Researcher: The target is an RNA-binding protein from a Planctomycetota bacterium, possibly just one domain of it.

Target sequence: MAGSNEISRRDGLTLAQAVKAAGLAETGGQGKFIIREGQIRVNGVPETKPGAQLKVGDRIAMDGEPEWIVTE

The starting nanobody, numbered sequentially along its chain: QVQLVETGGGLVQAGGSLRLSCAASGNNFSAYSMGWFRQAPGKQRELVAAIFRRGSTRYADSVKGRFTISRDNTKGSVYLQMNSLKPEDTAVYYCAATGDEESDGDDIYWGRGTQVTVSS

Here is the predicted structure of the unmutated complex.
């Protein structure tokens, strides 16, 4: 599970995009609301801005879900 | 762009009910995810309920079983039925809307808020 949970940053990746790509939300709107609610942690710290830019090595977590890591 | 106007707030006794309404102006209401957030003095704004484009819903644990969100895509409106109100529900309630695409550039559109005060 851990080694297979990766999201490529490519030319740029926002938290909302990552949450959707990880399947933590079914739609972009759902993702934005759960981020604003404070349900998503980046490197262990709640992040409430859906547009927050992610960097390689960032870890994204939500309670009850596998952790995801941002890669190249 | 969308404008959101909340109505239905007021003063109510504990155990009572209120129904909030949010009128959304603009085209494509059915494409938005809609929600209600609330903010009590000195606290962060928190999600109360959301209703998504396809009709699924999400509720804060503190309101499950007491509050019901609904939408009317024909009228461009979203509603929050609040039953069994408690003093802890006292807050400004904000209608919220966001586009359904994570890369559409939109953050969250907010209404001006409506005050709900629950007296013991």
């Amino acid at each position: 599970m851990a080694g297979s949970n990766e999201i490529s940053r490519r030319d740029g990746l926002t938290l909302a995009q990552a949450v959707k790509a990880a399947g933590l939300a079914e739609t972009g709107g759902q993702g934005k609301f759960i981020i604003r609610e404070g349900q998503i942690r980046v490197n262990g710290v709640p992040e409430t801005k859906p547009g927050a830019q992610l960097k390689v090595g960032d870890r994204i977590a939500m309670d009850g879900e596998p952790e995801w890591i941002v890669t190249e | 762009q969308v404008q959101l106007v909340e109505t239905g707030g007021g003063l109510v006794q504990a155990g009572g009910s209120l129904r909030l309404s949010c009128a959304a102006s603009g085209n494509n209401f059915s494409a938005y995810s809609m929600g209600w957030f609330r903010q009590a003095p000195g606290k962060q704004r928190e999600l109360v309920a959301a209703i998504f484009r396809r009709g699924s819903t999400r509720y804060a644990d503190s309101v499950k079983g007491r509050f019901t969100i609904s939408r009317d895509n024909t009228k461009g409106s979203v509603y929050l039925q609040m039953n069994s109100l408690k003093p802890e529900d006292t807050a400004v309630y904000y209608c919220a809307a966001t586009g359904d695409e994570e890369s559409d550039g939109d953050d969250i559109y907010w209404g001006r808020g409506t005050q709900v005060t629950v007296s013991s």

Where does it sit?

Modeller: On a largely helical patch and its neighbouring loops. All structures and binding effects here come from computation rather than measurement.

Researcher: What's the verdict on T98V, in the binder's CDR3?

Modeller: Unfavourable, with weaker predicted binding. T98 rests against target G29, K32 and F33 and hydrogen-bonds to K32. Valine has a similar shape but no hydroxyl, and the variant finds no reliable pose. That bond may matter in this particular design.

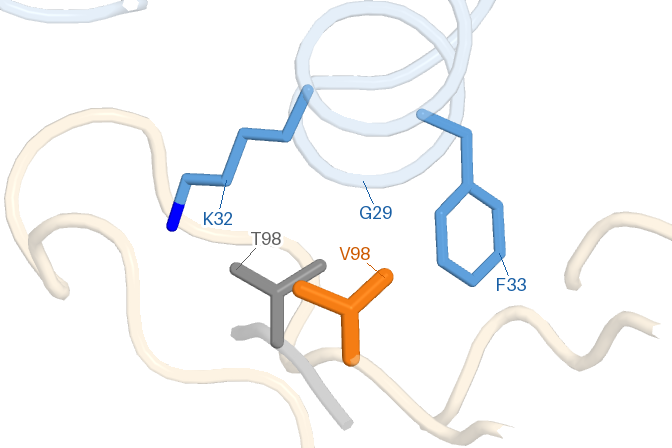
T98V near target G29, K32 and F33, with the old side chain gray, the new one orange and target residues blue. Each close-up shows one of several predicted models, with close polar atoms joined by dashes; the text counts only contacts that most of the models share.

Researcher: Does S33A, in CDR1, make the binder stick better?

Modeller: Yes, predicted binding improves greatly. Both side chains touch target G29, but alanine probably fits that tight spot without a hydroxyl to satisfy. Framework L47 gains contact with target F33 and a backbone hydrogen bond to E37, although binder D104 loses its salt bridge to K32. This becomes the working design.

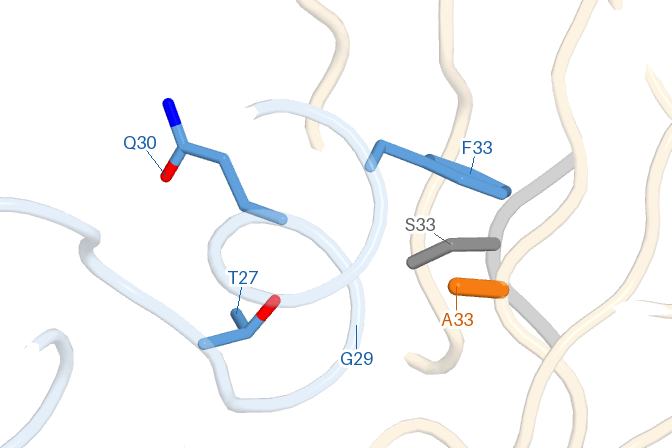
S33A near target T27, G29, Q30 and F33.

Researcher: Does binding rise after A33F?

Modeller: No, it falls sharply in the prediction. Alanine lies against target G29, where a phenyl ring probably has no room, and no dependable pose emerges.

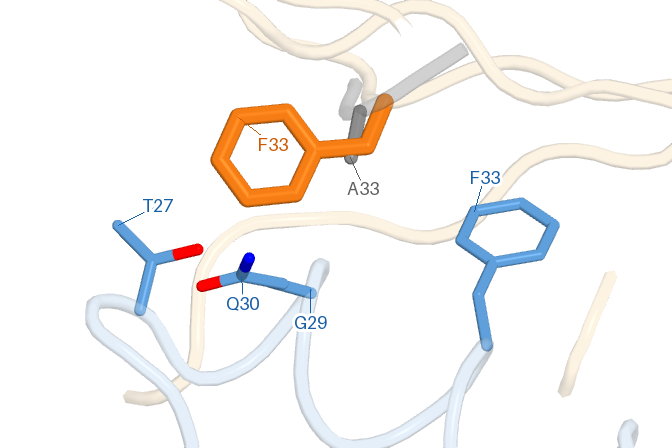
A33F near target T27, G29, Q30 and F33.

Researcher: Is the target bound less tightly after A33S/D100Y?

Modeller: Yes, much less tightly by prediction, with no settled pose. D100 in CDR3 hydrogen-bonds to target T27 and the backbones of G28 and G29. The starting design holds a pose with S33, so tyrosine appears to be what disrupts it, perhaps by crowding this polar spot.

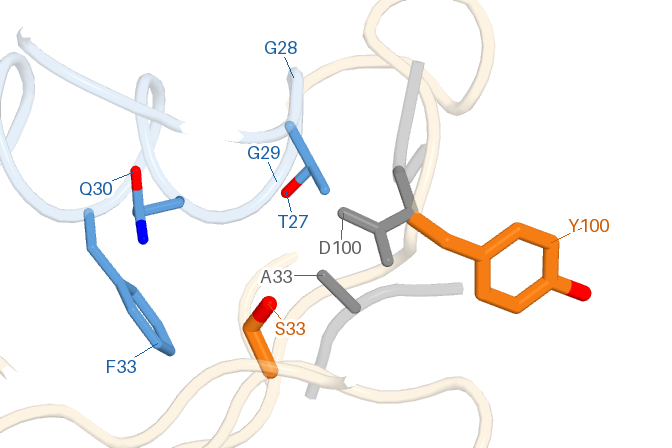
A33S/D100Y near target T27, G28, G29, Q30 and F33.

Researcher: Does A96F/D100F reduce binding?

Modeller: Yes, predicted binding drops heavily and the pose becomes uncertain. A96 in CDR3 touches target F33, so a ring could collide there, while phenylalanine at 100 cannot make aspartate's side-chain hydrogen bonds. Either could be responsible.

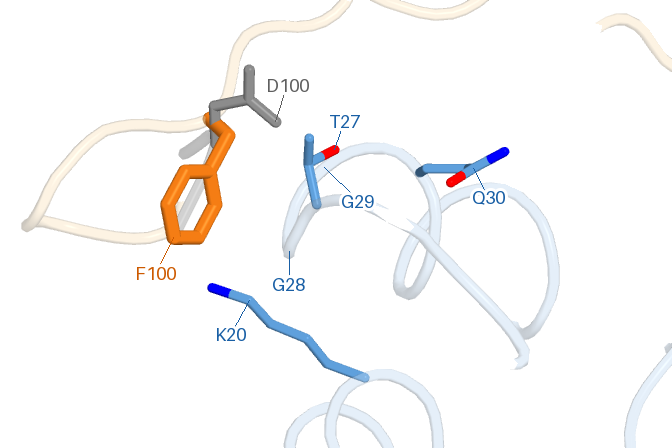
D100F near target K20, T27, G28, G29 and Q30.

Researcher: What's the verdict on A33S/F52Y?

Modeller: Unfavourable: modelled binding weakens. Serine only grazes target G29 and F33. In CDR2, F52 touches target T27 and Q30, whereas tyrosine keeps only Q30. Binder L47 also loses its bond to E37. Restoring serine already undoes a gain, so tyrosine's share is unclear.

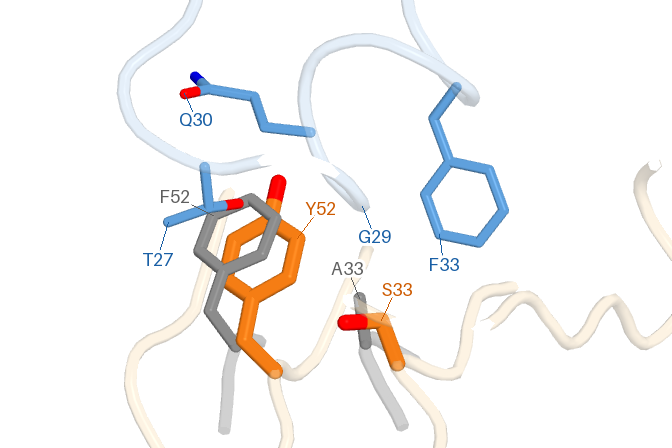
A33S/F52Y near target T27, G29, Q30 and F33.

Researcher: Does A33L help it stick?

Modeller: No, it makes predicted binding far worse, leaving no trustworthy pose. Leucine is nonpolar like alanine, so size is the likely problem against target G29.

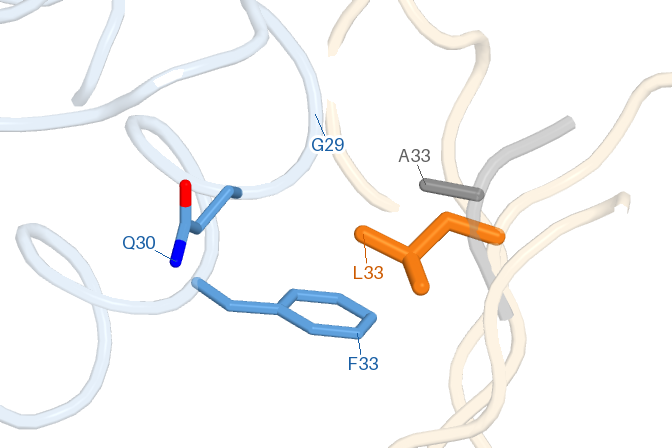
A33L near target G29, Q30 and F33.

Researcher: Determine whether binding rises after A96I/D104G.

Modeller: No, computed binding falls steeply, and no clear pose remains. Isoleucine adds branched bulk where A96 meets target F33. D104 only brushes target K32, but glycine could loosen CDR3. The two effects can't be separated.

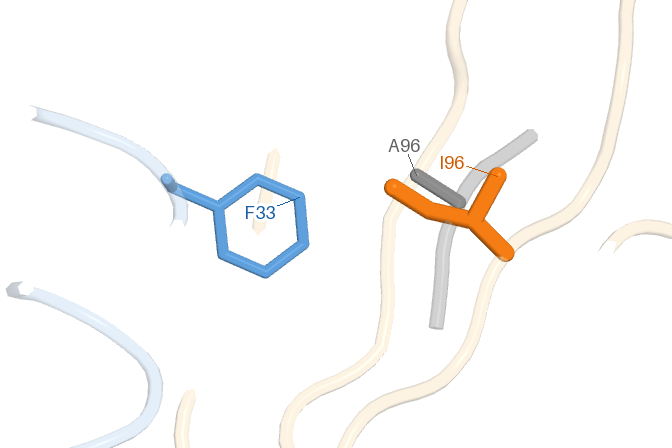
A96I near target F33.

Researcher: Is the target held less tightly after G99R/D100Y?

Modeller: Yes, far less tightly in the model, which finds no convincing pose. Binder G99 hydrogen-bonds through its backbone to target K32, and arginine would bring positive charge near that lysine. But D100Y also removes the carboxylate that bonds to T27, so arginine may not be at fault.

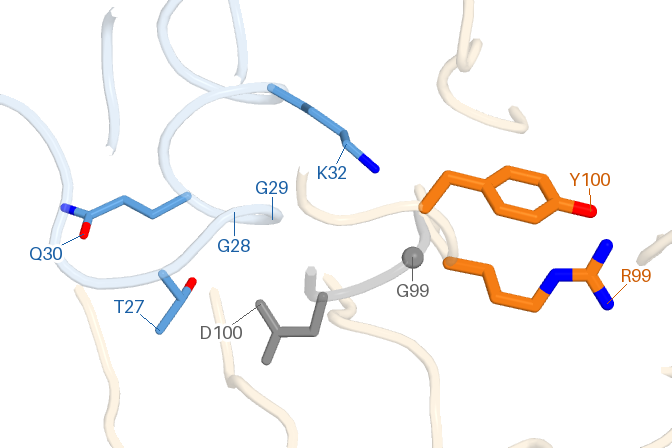
G99R/D100Y, laid onto the earlier design's pose, near target T27, G28, G29, Q30 and K32.

Researcher: Does E101Q, in CDR3, reduce binding?

Modeller: Yes, it reduces predicted binding. E101's backbone bonds to target K32, while glutamine merely skims G28. Binder T98 gains a bond to K32, but L47 loses its bond to E37. The negative charge may help hold the loop near the lysine.

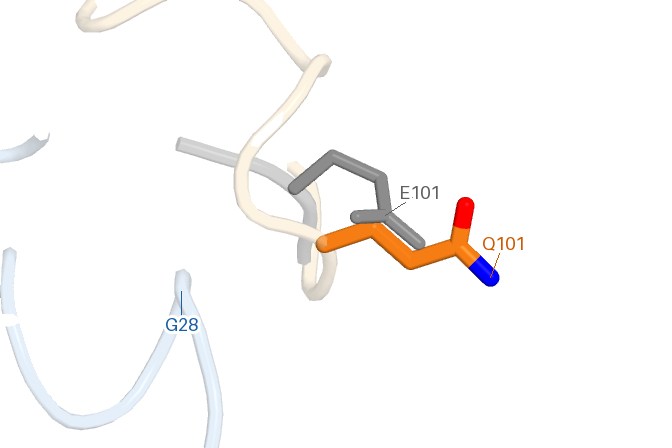
E101Q near target G28.

Researcher: What's the verdict on G99Y/D100Q?

Modeller: Unfavourable, with weaker binding expected. Glutamine keeps the hydrogen bond to target T27, but tyrosine loses glycine's backbone bond to K32. Binder A33 also parts from target G29, and L47 from F33. Added bulk or lost charge could be shifting the binder.

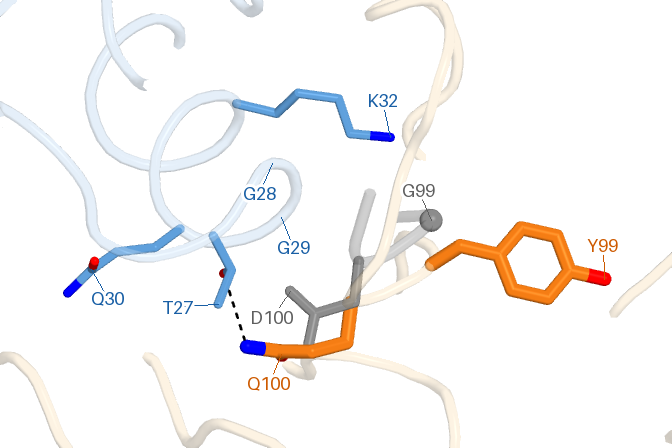
G99Y/D100Q near target T27, G28, G29, Q30 and K32.

Researcher: Does F52S/G99L make it stick better?

Modeller: Yes, predicted binding improves greatly. Serine still touches target T27, and leucine preserves the backbone bond to K32. Binder S56 gains hydrogen bonds to target E26 and Q30, and R58 gains one to L24's backbone, though D100 loses its bond to G28. Removing the ring may let CDR2 settle closer, but neither edit is tested alone. Both enter the working design.

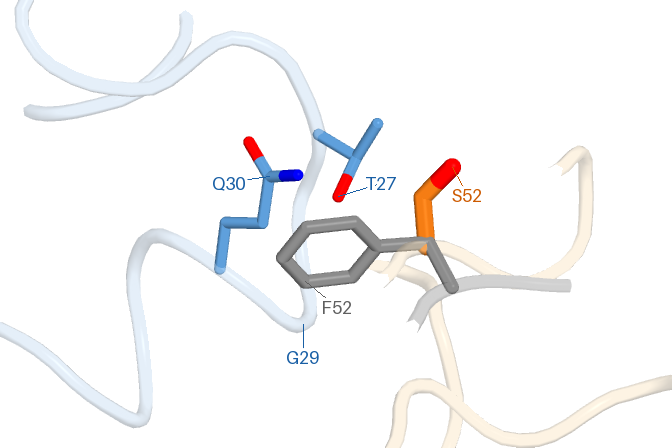
F52S near target T27, G29 and Q30.

Researcher: Does binding rise after S52D/I108K?

Modeller: No, it is predicted to fall a long way, with no reliable pose. Aspartate brings negative charge against target T27, next to E26. In CDR3, I108 lies against target F33 and R36, where lysine would set one positive charge beside another. Both are plausible liabilities.

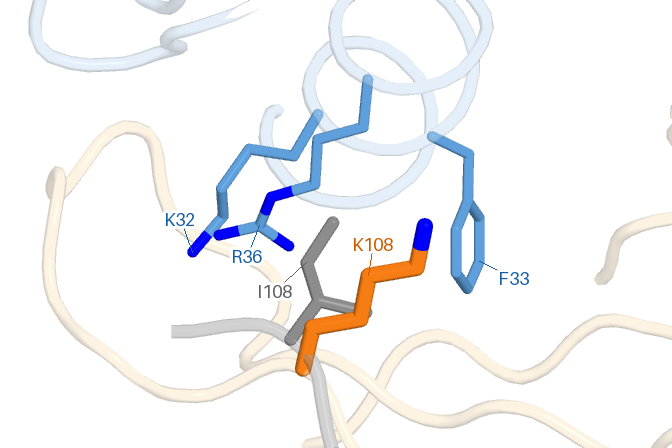
I108K near target K32, F33 and R36.

Researcher: Is the target bound less tightly after S56P/S103D?

Modeller: No, more tightly, according to the prediction. Proline gives up serine's side-chain bonds to target E26 and Q30, but rests on E26 and keeps the backbone bond to Q30. It may stiffen CDR2, where S52 now bonds to T27 and Q30. In CDR3, aspartate turns a glancing contact with target Q17 into a hydrogen bond. The pair joins the working design, with the credit undivided.

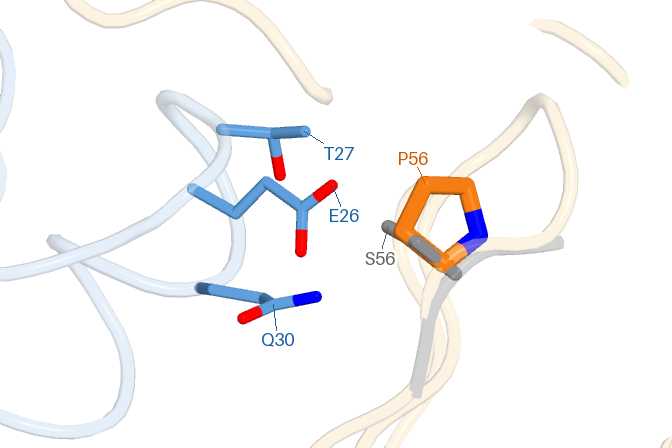
S56P near target E26, T27 and Q30.

Researcher: Does T98V/D100E reduce binding?

Modeller: No, predicted binding holds about level. Valine keeps the contacts with target G29, K32 and F33. T98 has no hydrogen bond to K32 in this design, which may explain why valine is now tolerated. Glutamate retains the bonds to T27 and G29. The working design stays as it is.

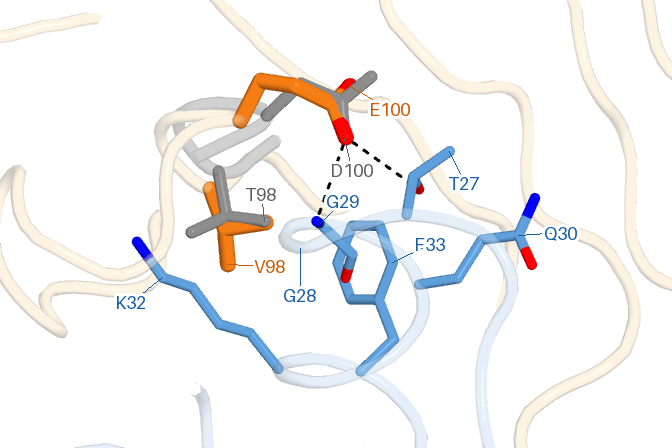
T98V/D100E near target T27, G28, G29, Q30, K32 and F33.

Researcher: What's the verdict on D100E alone?

Modeller: Unfavourable: computed binding is weaker. The bonds to target T27 and G29 survive, but binder D103 loses its bond to Q17, G105 its bond to K32, and D106 its contact with P50. The longer side chain may displace the loop, which valine at 98 apparently offsets.

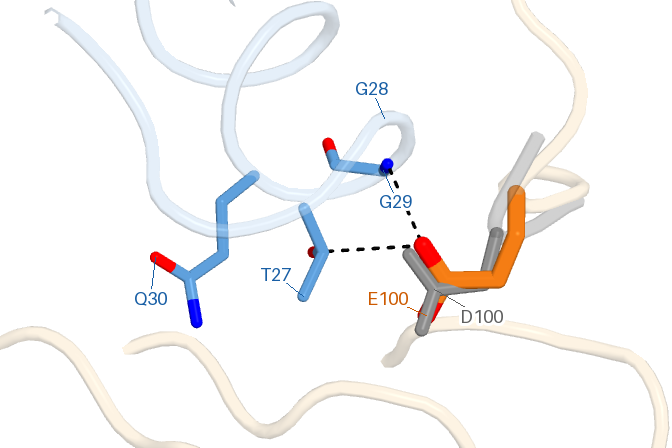
D100E near target T27, G28, G29 and Q30.

Researcher: Does E102D/D106E, both in CDR3, improve binding?

Modeller: No, it makes predicted binding worse. E102 touches target A16, Q17, K20 and G28 and forms a salt bridge with K20. The shorter aspartate still touches Q17 and K20 but loses the bridge. D106 touches target P50 and bonds to G51's backbone, whereas glutamate finds no lasting partner. The charges are unchanged, so reach probably matters at one or both positions.

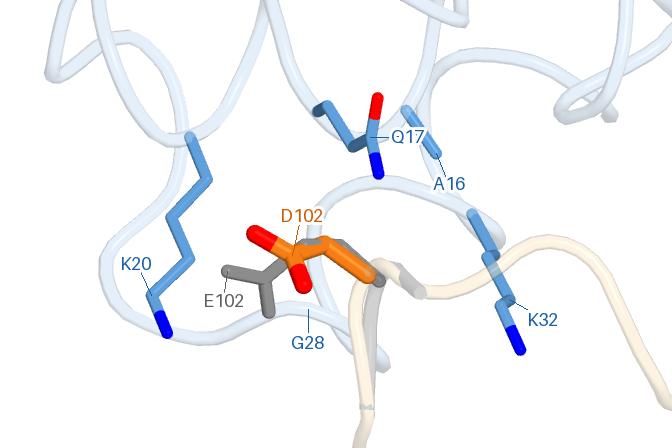
E102D near target A16, Q17, K20, G28 and K32.

Researcher: Which design comes out best overall?

Modeller: The one carrying S33A/F52S/S56P/G99L/S103D. It has a confidently modelled interface and is predicted to bind far better than the start.

Final sequence: QVQLVETGGGLVQAGGSLRLSCAASGNNFSAYAMGWFRQAPGKQRELVAAISRRGPTRYADSVKGRFTISRDNTKGSVYLQMNSLKPEDTAVYYCAATLDEEDDGDDIYWGRGTQVTVSS

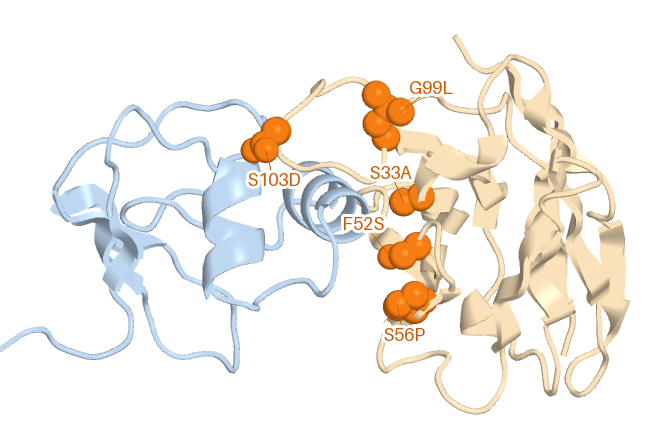
The final complex, with the target pale blue, the binder pale orange and side chains that differ from the start as orange spheres.

Researcher: So what does this target want from a binder?

Modeller: The predictions favour a close fit around target G29 and F33. That means alanine at binder position 33, with F37, L47, A50, A96, T98 and I108 surrounding the target's phenyl ring. In CDR2, they favour small, polar S52 and rigid P56 against target E26, T27 and Q30, though each arrives with a partner edit.

They also favour an acidic CDR3 with the right reach: D100 to target T27 and G29, E102 to K20, D103 to Q17 and D106 to G51. Backbone bonds from L99, E101, D104 and G105 hold target K32.

Avoid bulk at 33 and neutralising E101. On the evidence of paired edits, also be wary of rings at 100, larger residues at 96, and charge at 52 or 108.